The target is a sigma-70 factor from Parapedobacter, one of the proteins that direct bacterial RNA polymerase to promoters. Its binding site is almost entirely helical and combines hydrophobic side chains with numerous arginines.

Target sequence: MEPLNTKQNLTEKQLLERLGVQDARAFDVLYDRFRPKVYTYALRISRSIEVAEDMVHEVFLRLWQSKEPEKIESVEAYLRVITRNLTLKWLRRTILERTISAAIKDDRTATDLSTEQWINLRDTQEVIDRAIALLPPQRRLIFQLCKNEGLKYKEVAERTNLSQLTVKTHMQLALRFLRDYMAKYHDLVVLLLVILLQQM

Starting sequence of the 77-residue minibinder: LKALLMYFSILSPDQALKHLESLYEAFKEIKPKALKDFMDDFKEIWEDLKNDDELSEEEKSVIIQNSALRFVDIVNA

All structures and outcomes described here are computational predictions for the interface, not measurements. Each mutant is built from and compared with the baseline, the best design so far, and every swap is in the binder.

The first mutant changes His19 to Tyr in helix 2, and against the baseline it wins on predicted affinity. The histidine hydrogen-bonds to target His186 and rests against it and Val190. Tyrosine keeps that packing, adds target Val189 and hydrogen-bonds instead to the backbone of Met182. Its longer reach probably lets it cover hydrophobic surface while still satisfying its hydroxyl. Tyr19 is carried forward.

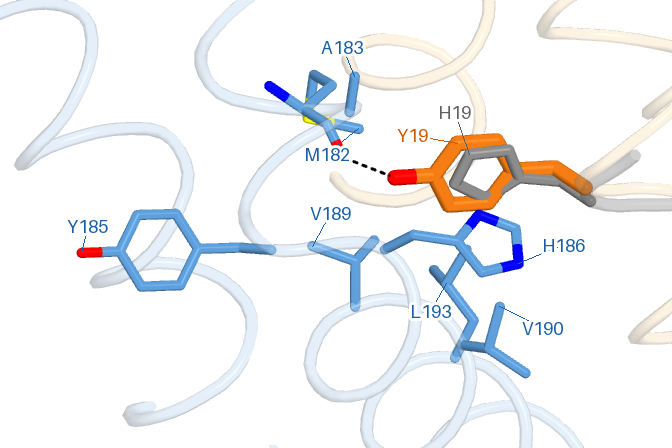
His19 to Tyr, with the old side chain in gray, the new one in orange and target residues, including Met182, His186, Val189 and Val190, in blue. These views use one predicted model apiece and draw its polar contacts as dashes; some don't hold up in repeat predictions, and the text doesn't count them.

If Gln15 to Glu in helix 2 and Ile63 to Leu in helix 4 are made together, binding is predicted to be far poorer. Glutamate trades a hydrogen bond to the backbone of target Arg179 for a salt bridge with its side chain, while Leu63 retains target Ile45 and Leu88. The missing amide donor or the altered branching could be responsible. The baseline stands.

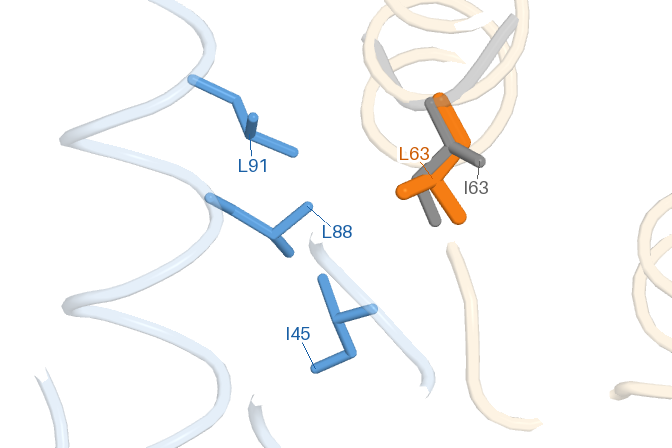
Ile63 to Leu beside target Ile45, Leu88 and Leu91.

Glu44 to Gln in helix 3, with Asn76 to His in helix 4, gives what is expected to be a better binder than the baseline. Gln44 gives up a salt bridge with target Arg47. Where Asn76 only grazes target Leu197 and Met200, histidine hydrogen-bonds to the Leu197 backbone and lies against Met200. This plausibly outweighs the lost ion pair, although neither swap is tested alone. Both enter the baseline.

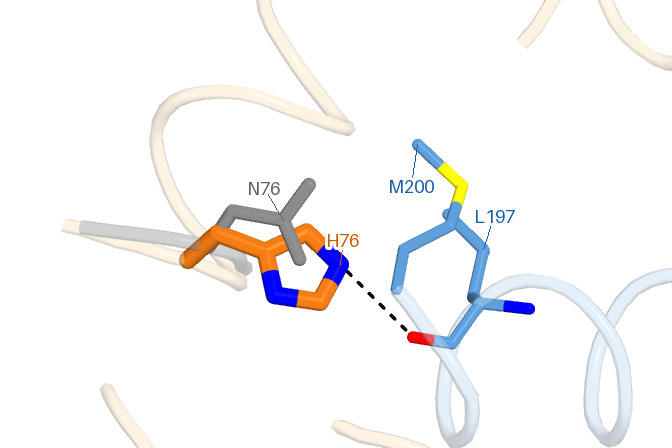
Asn76 to His beside target Leu197 and Met200.

For Arg70 to Leu in helix 4, the computed result is weaker binding. Both side chains lie against target Arg47, and removing a nearby positive charge might seem helpful, so the local contacts do not explain the result. Elsewhere, binder Ile45 loses target Arg47 and binder Leu23 loses target Leu197. Arg70 stays.

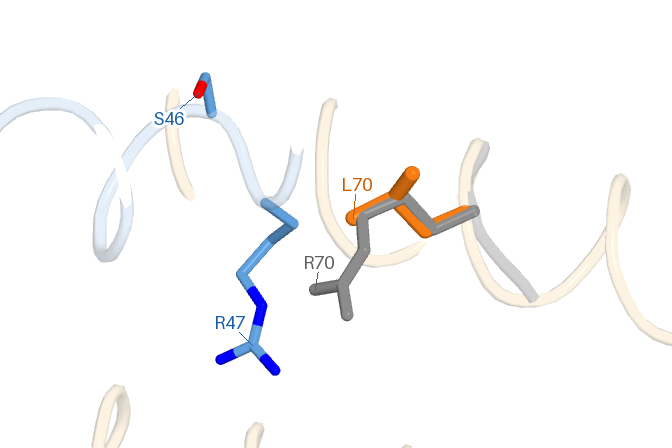
Arg70 to Leu near target Ser46 and Arg47.

The next mutant combines Leu5 to Tyr in helix 1, Ala26 to His in helix 2 and Glu59 to Val in helix 4, and its predicted affinity comes out behind the baseline. Tyr5 meets target Arg98 and Thr99, where leucine makes only marginal contact. His26 keeps target Val194, and Val59 touches target Arg84 as well as Leu88. The added packing may not repay the removal of an acid from an arginine-rich surface, or a hydrogen bond lost at binder Tyr7. None of the swaps is kept.

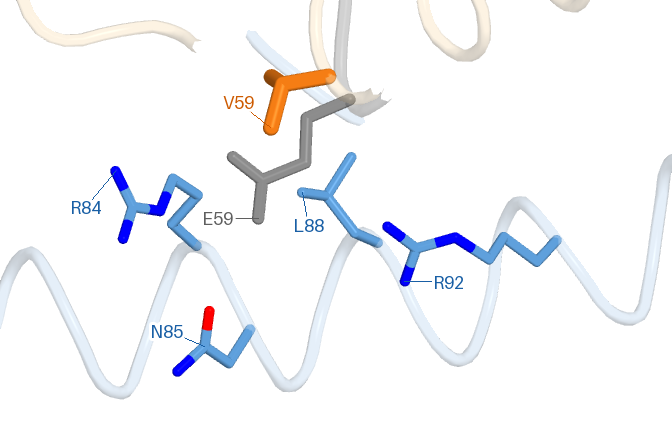
Glu59 to Val among target Arg84, Asn85, Leu88 and Arg92.

Val62 to Leu with Asn66 to His, both in helix 4, has a roughly neutral influence on modelled binding. Valine touches target Leu88, Leu91 and Arg92, whereas leucine retains only Arg92. His66 adds target Trp90 to the asparagine's contact with Leu91. A loss and a gain may be cancelling, and the baseline is unchanged.

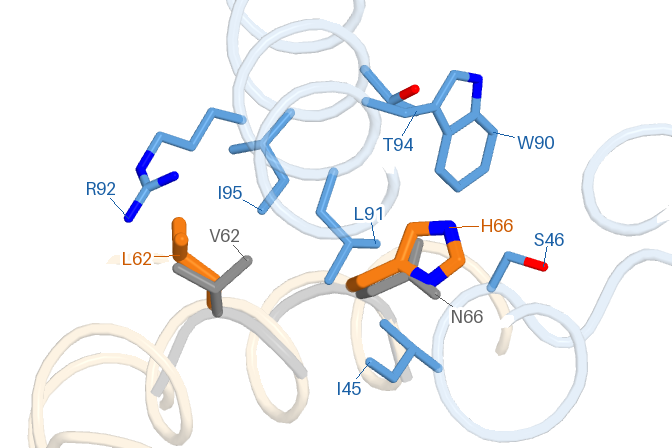
Val62 to Leu and Asn66 to His with target Trp90, Leu91 and Arg92.

Against the baseline, the Leu69 to Asp mutant loses heavily on predicted affinity. This helix 4 leucine lies against target Arg98, while aspartate forms a salt bridge with Arg47 instead, and binder Glu58 loses its bridge to target Arg92. Arginine offers a hydrocarbon stem as well as a charge, and a new ion pair probably cannot repay the lost packing and the cost of desolvating a carboxylate. Leu69 stays.

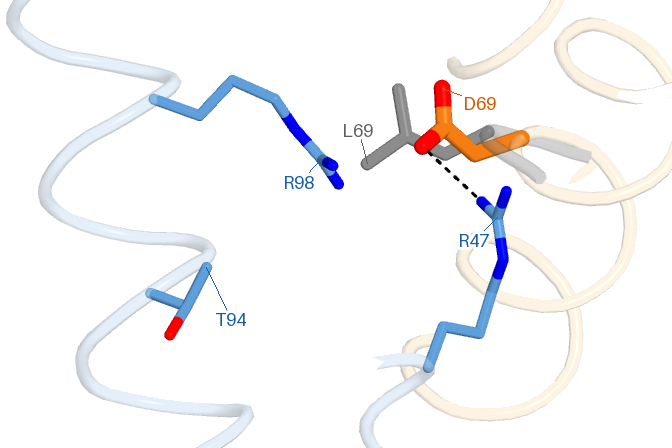
Leu69 to Asp with target Arg47, Thr94 and Arg98.

If Tyr7 to Asp and Ile10 to Tyr in helix 1 are combined with Glu54 to Gln in a loop, binding is expected to be far poorer. In the baseline, Tyr7 covers target Ile128, Met182 and Val189, Ile10 sits against target Phe143, Leu175 and Leu178, and Glu54 pairs with target Arg80. The mutant cannot be placed reliably, so its contacts are unknown. A charge and a bulky ring may each fit this hydrophobic region badly. The swaps are discarded.

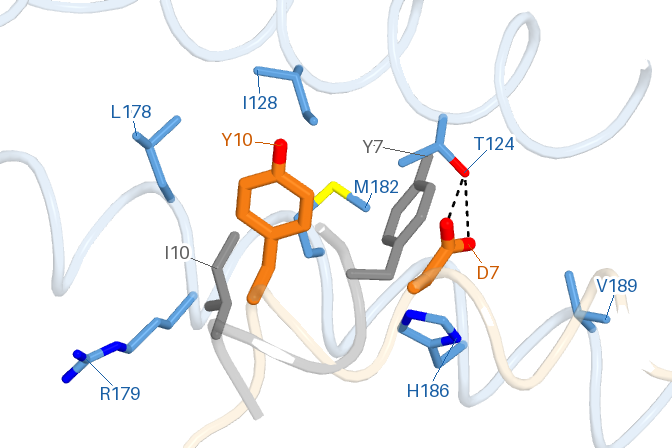
Tyr7 to Asp and Ile10 to Tyr with target Ile128, Leu178, Met182 and Val189.

Val62 to Ile in helix 4 gives a binder predicted to be about on par with the baseline. Isoleucine keeps target Leu91 and Arg92 and exchanges Leu88 for Ile95, so the extra carbon seems to move the packing without improving it. Val62 is retained.

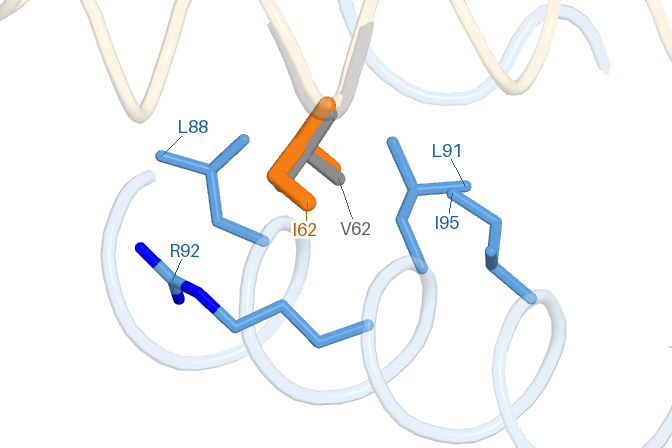
Val62 to Ile among target Leu88, Leu91, Arg92 and Ile95.

For Met6 to Phe in helix 1, Leu11 to Phe in the following loop and Asn66 to His in helix 4, the computed result is tighter binding. Met6 hardly reaches the target, but Phe6 settles against its Ile132 and Phe143. Phe11 extends the leucine's contact with target Met182 to Val189 and Leu193, and His66 touches target Trp90 and Thr94 besides Leu91. Binder Tyr7 also exchanges its hydrogen bonds to the target backbone for one to Asp129. Broader coverage by the rings is a likely cause, though no swap is isolated. All three join the baseline.

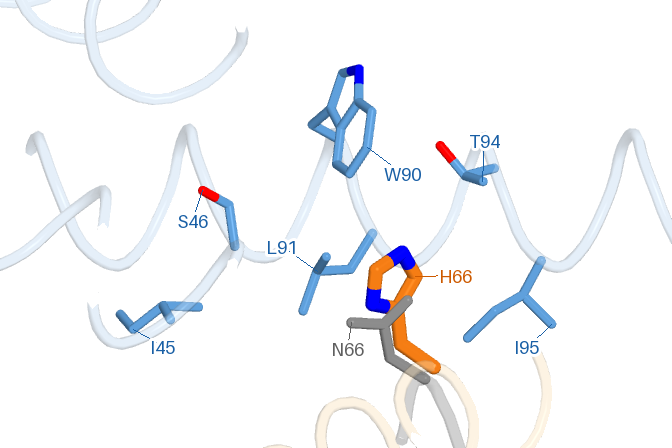
Asn66 to His beside target Trp90, Leu91 and Thr94.

With Phe8 to Glu in helix 1, Phe11 to Ser in the loop and Phe27 to Met in helix 2, predicted affinity comes out far behind the baseline. Together the phenylalanines cover target Met182, Val189, Leu193, Val194, Leu197 and Gln198. Glu8 and Ser11 find no lasting partner, and the binder sits differently, with Met27 on target Met182. The rings probably help hold it in register along this hydrophobic stretch, and the baseline keeps them.

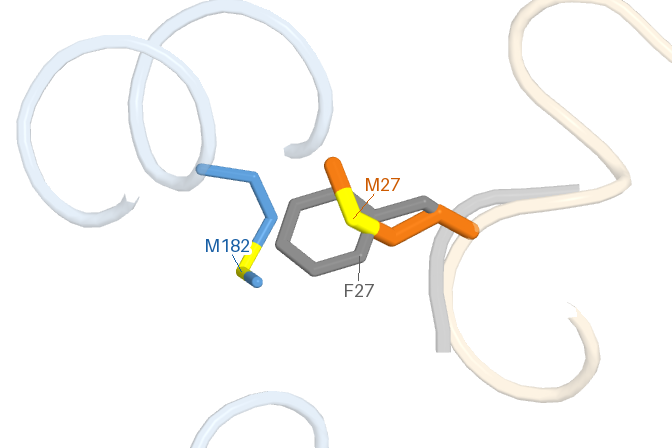
Phe27 to Met near target Met182, with the old binder superimposed on the new pose.

Combining Leu4 to Glu, Tyr7 to Phe and Ser9 to His within helix 1 strongly disfavors modelled binding. Leu4 lies on target Leu196, Leu197 and Met200, of which glutamate keeps only Leu196 while approaching the like charge of Asp106. Phe7 lacks the hydroxyl that bonds to target Asp129 and moves to Leu193. His9 touches target Lys147 without the serine's backbone hydrogen bond. The binder shifts as a whole, and any of these changes could contribute. None is kept.

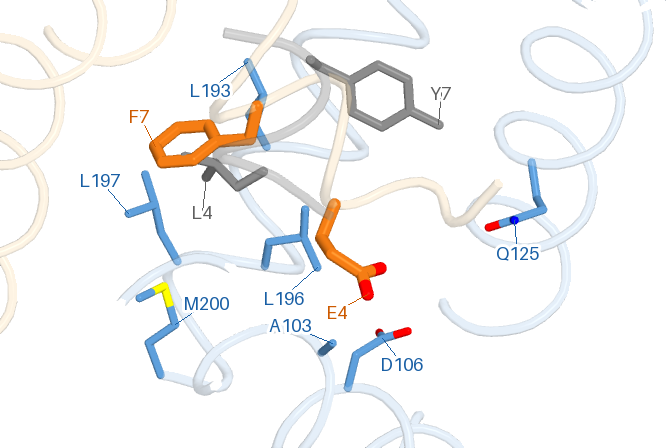
Leu4 to Glu and Tyr7 to Phe with target Asp106, Leu193 and Leu196.

Against the baseline, a mutant carrying Ser9 to Leu in helix 1, Leu55 to Phe in a loop and Glu59 to Asp in helix 4 loses by a wide margin on predicted affinity. Leu9 gives up the hydrogen bond to target Lys147 and gains no stable contact. Phe55 adds target Tyr41 and Ile45 to its contact with Arg84. Asp59 forms a salt bridge with target Arg92, but binder Glu58 loses its own. Hydrogen bonds from binder Tyr7 and Tyr19 also disappear, and these losses may outweigh the gains. The baseline stands.

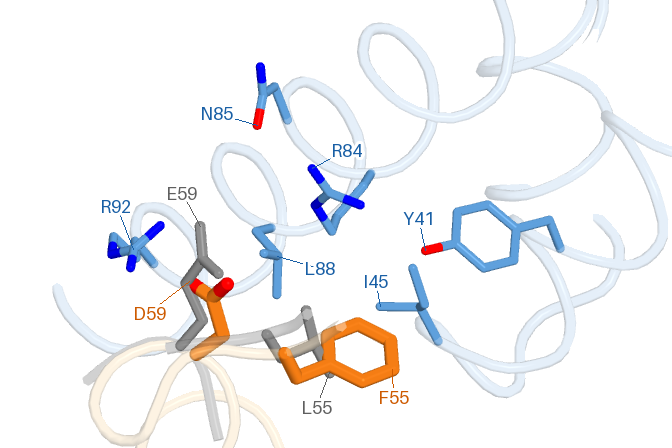
Leu55 to Phe and Glu59 to Asp with target Tyr41, Ile45, Arg84 and Arg92.

If Ile10 to Met in helix 1 is made with Lys18 to Phe and Tyr19 to Gln in helix 2, binding is predicted to be much poorer. Ile10 contacts target Phe143, Leu175, Leu178 and Met182, and its backbone bonds to Arg179, whereas methionine retains only Leu178. Phe18 lies on target His186 and Val190, where lysine only brushes His186. Gln19 bonds to the target backbone at His186 and Val190 instead of Met182. Thinner packing at position 10 and the missing ring at 19 are both plausible causes. The mutant is set aside.

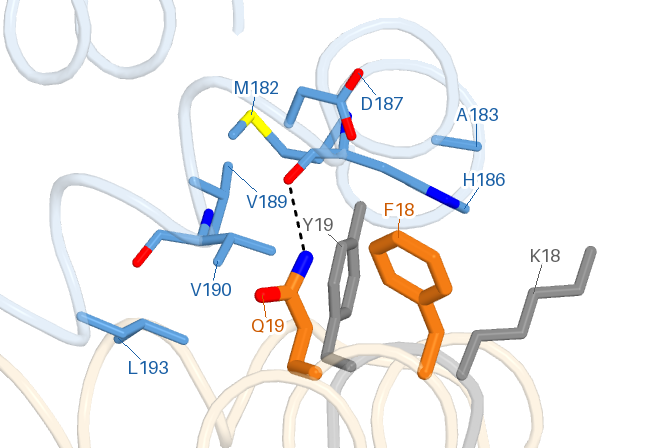
Lys18 to Phe and Tyr19 to Gln near target His186, Val189, Val190 and Leu193.

Ser9 to Tyr in helix 1, with Asp48 to Glu in helix 3, gives what is expected to be a poorer binder than the baseline. Tyrosine spreads over target Phe143, Lys147, Met171 and Leu175 but lacks the backbone hydrogen bond to Lys147. Glu48 moves its salt bridge from target Arg44 to Arg47. Binder Ile10 loses target Phe143 and binder Tyr7 loses target Asp129, suggesting that the new ring gains contact at its neighbors' expense. Neither swap is kept.

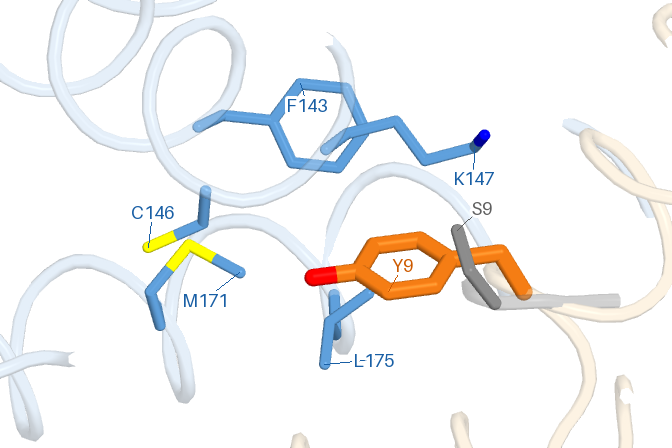
Ser9 to Tyr among target Phe143, Lys147, Met171 and Leu175.

For Tyr19 to His, which restores the original helix 2 residue, the computed result is much weaker binding. Histidine still touches target His186, Val189 and Leu193, but loses Val190 and the hydrogen bond to the Met182 backbone. Binder Tyr7 and Ile10 also lose their respective contacts with target Asp129 and Met182. This single swap confirms the predicted preference for tyrosine, which may also steady helix 1. Tyr19 stays.

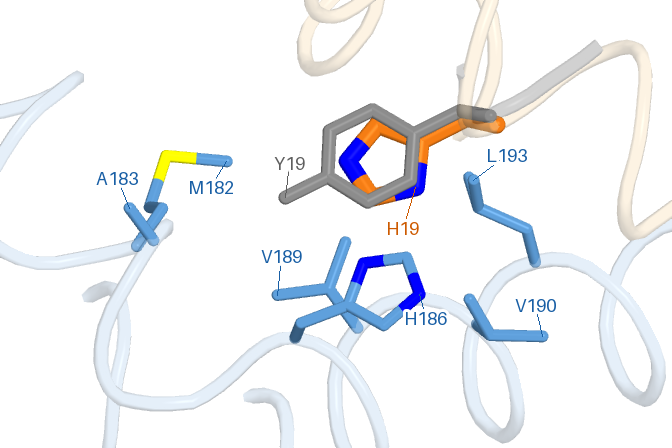
Tyr19 to His beside target Met182, His186, Val189 and Val190.

The best design overall carries Met6 to Phe, Leu11 to Phe, His19 to Tyr, Glu44 to Gln, Asn66 to His and Asn76 to His. It is predicted to bind far better than the starting design, through a confidently modelled interface.

Final sequence: LKALLFYFSIFSPDQALKYLESLYEAFKEIKPKALKDFMDDFKQIWEDLKNDDELSEEEKSVIIQHSALRFVDIVHA

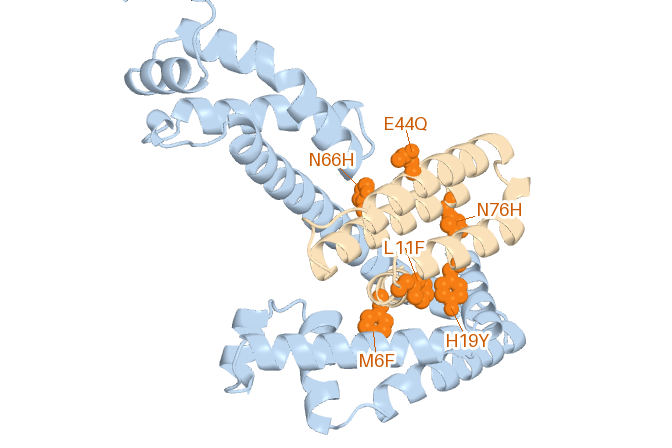
The final complex, with the target in pale blue, the binder in pale orange and side chains that differ from the start as orange spheres.

The predictions favor a binder that covers the target's hydrophobic surface around Ile128 and Phe143 and from Leu175 to Met200. The clearest preference is for tyrosine at binder position 19, where it combines packing with a hydrogen bond to the target backbone. Evidence from combined swaps supports aliphatic Leu4 and Ile10, phenylalanines at 6, 8, 11 and 27, hydrogen-bonding Tyr7, Gln15 and His76, and a small serine at 9. Facing the arginine-rich part of the site, the predictions favor binder Leu69 and Arg70, accept valine or isoleucine at 62 and accommodate histidine at 66, while acids at 41, 48, 54, 57, 58 and 73 supply salt bridges.

The predictions argue against placing acids at the binder's hydrophobic positions 4, 7, 8 and 69, and against enlarging position 9, although only position 69 is tested alone. A new salt bridge or a larger side chain is not sufficient in itself, and the favored designs extend hydrophobic coverage while largely preserving the packing already in place.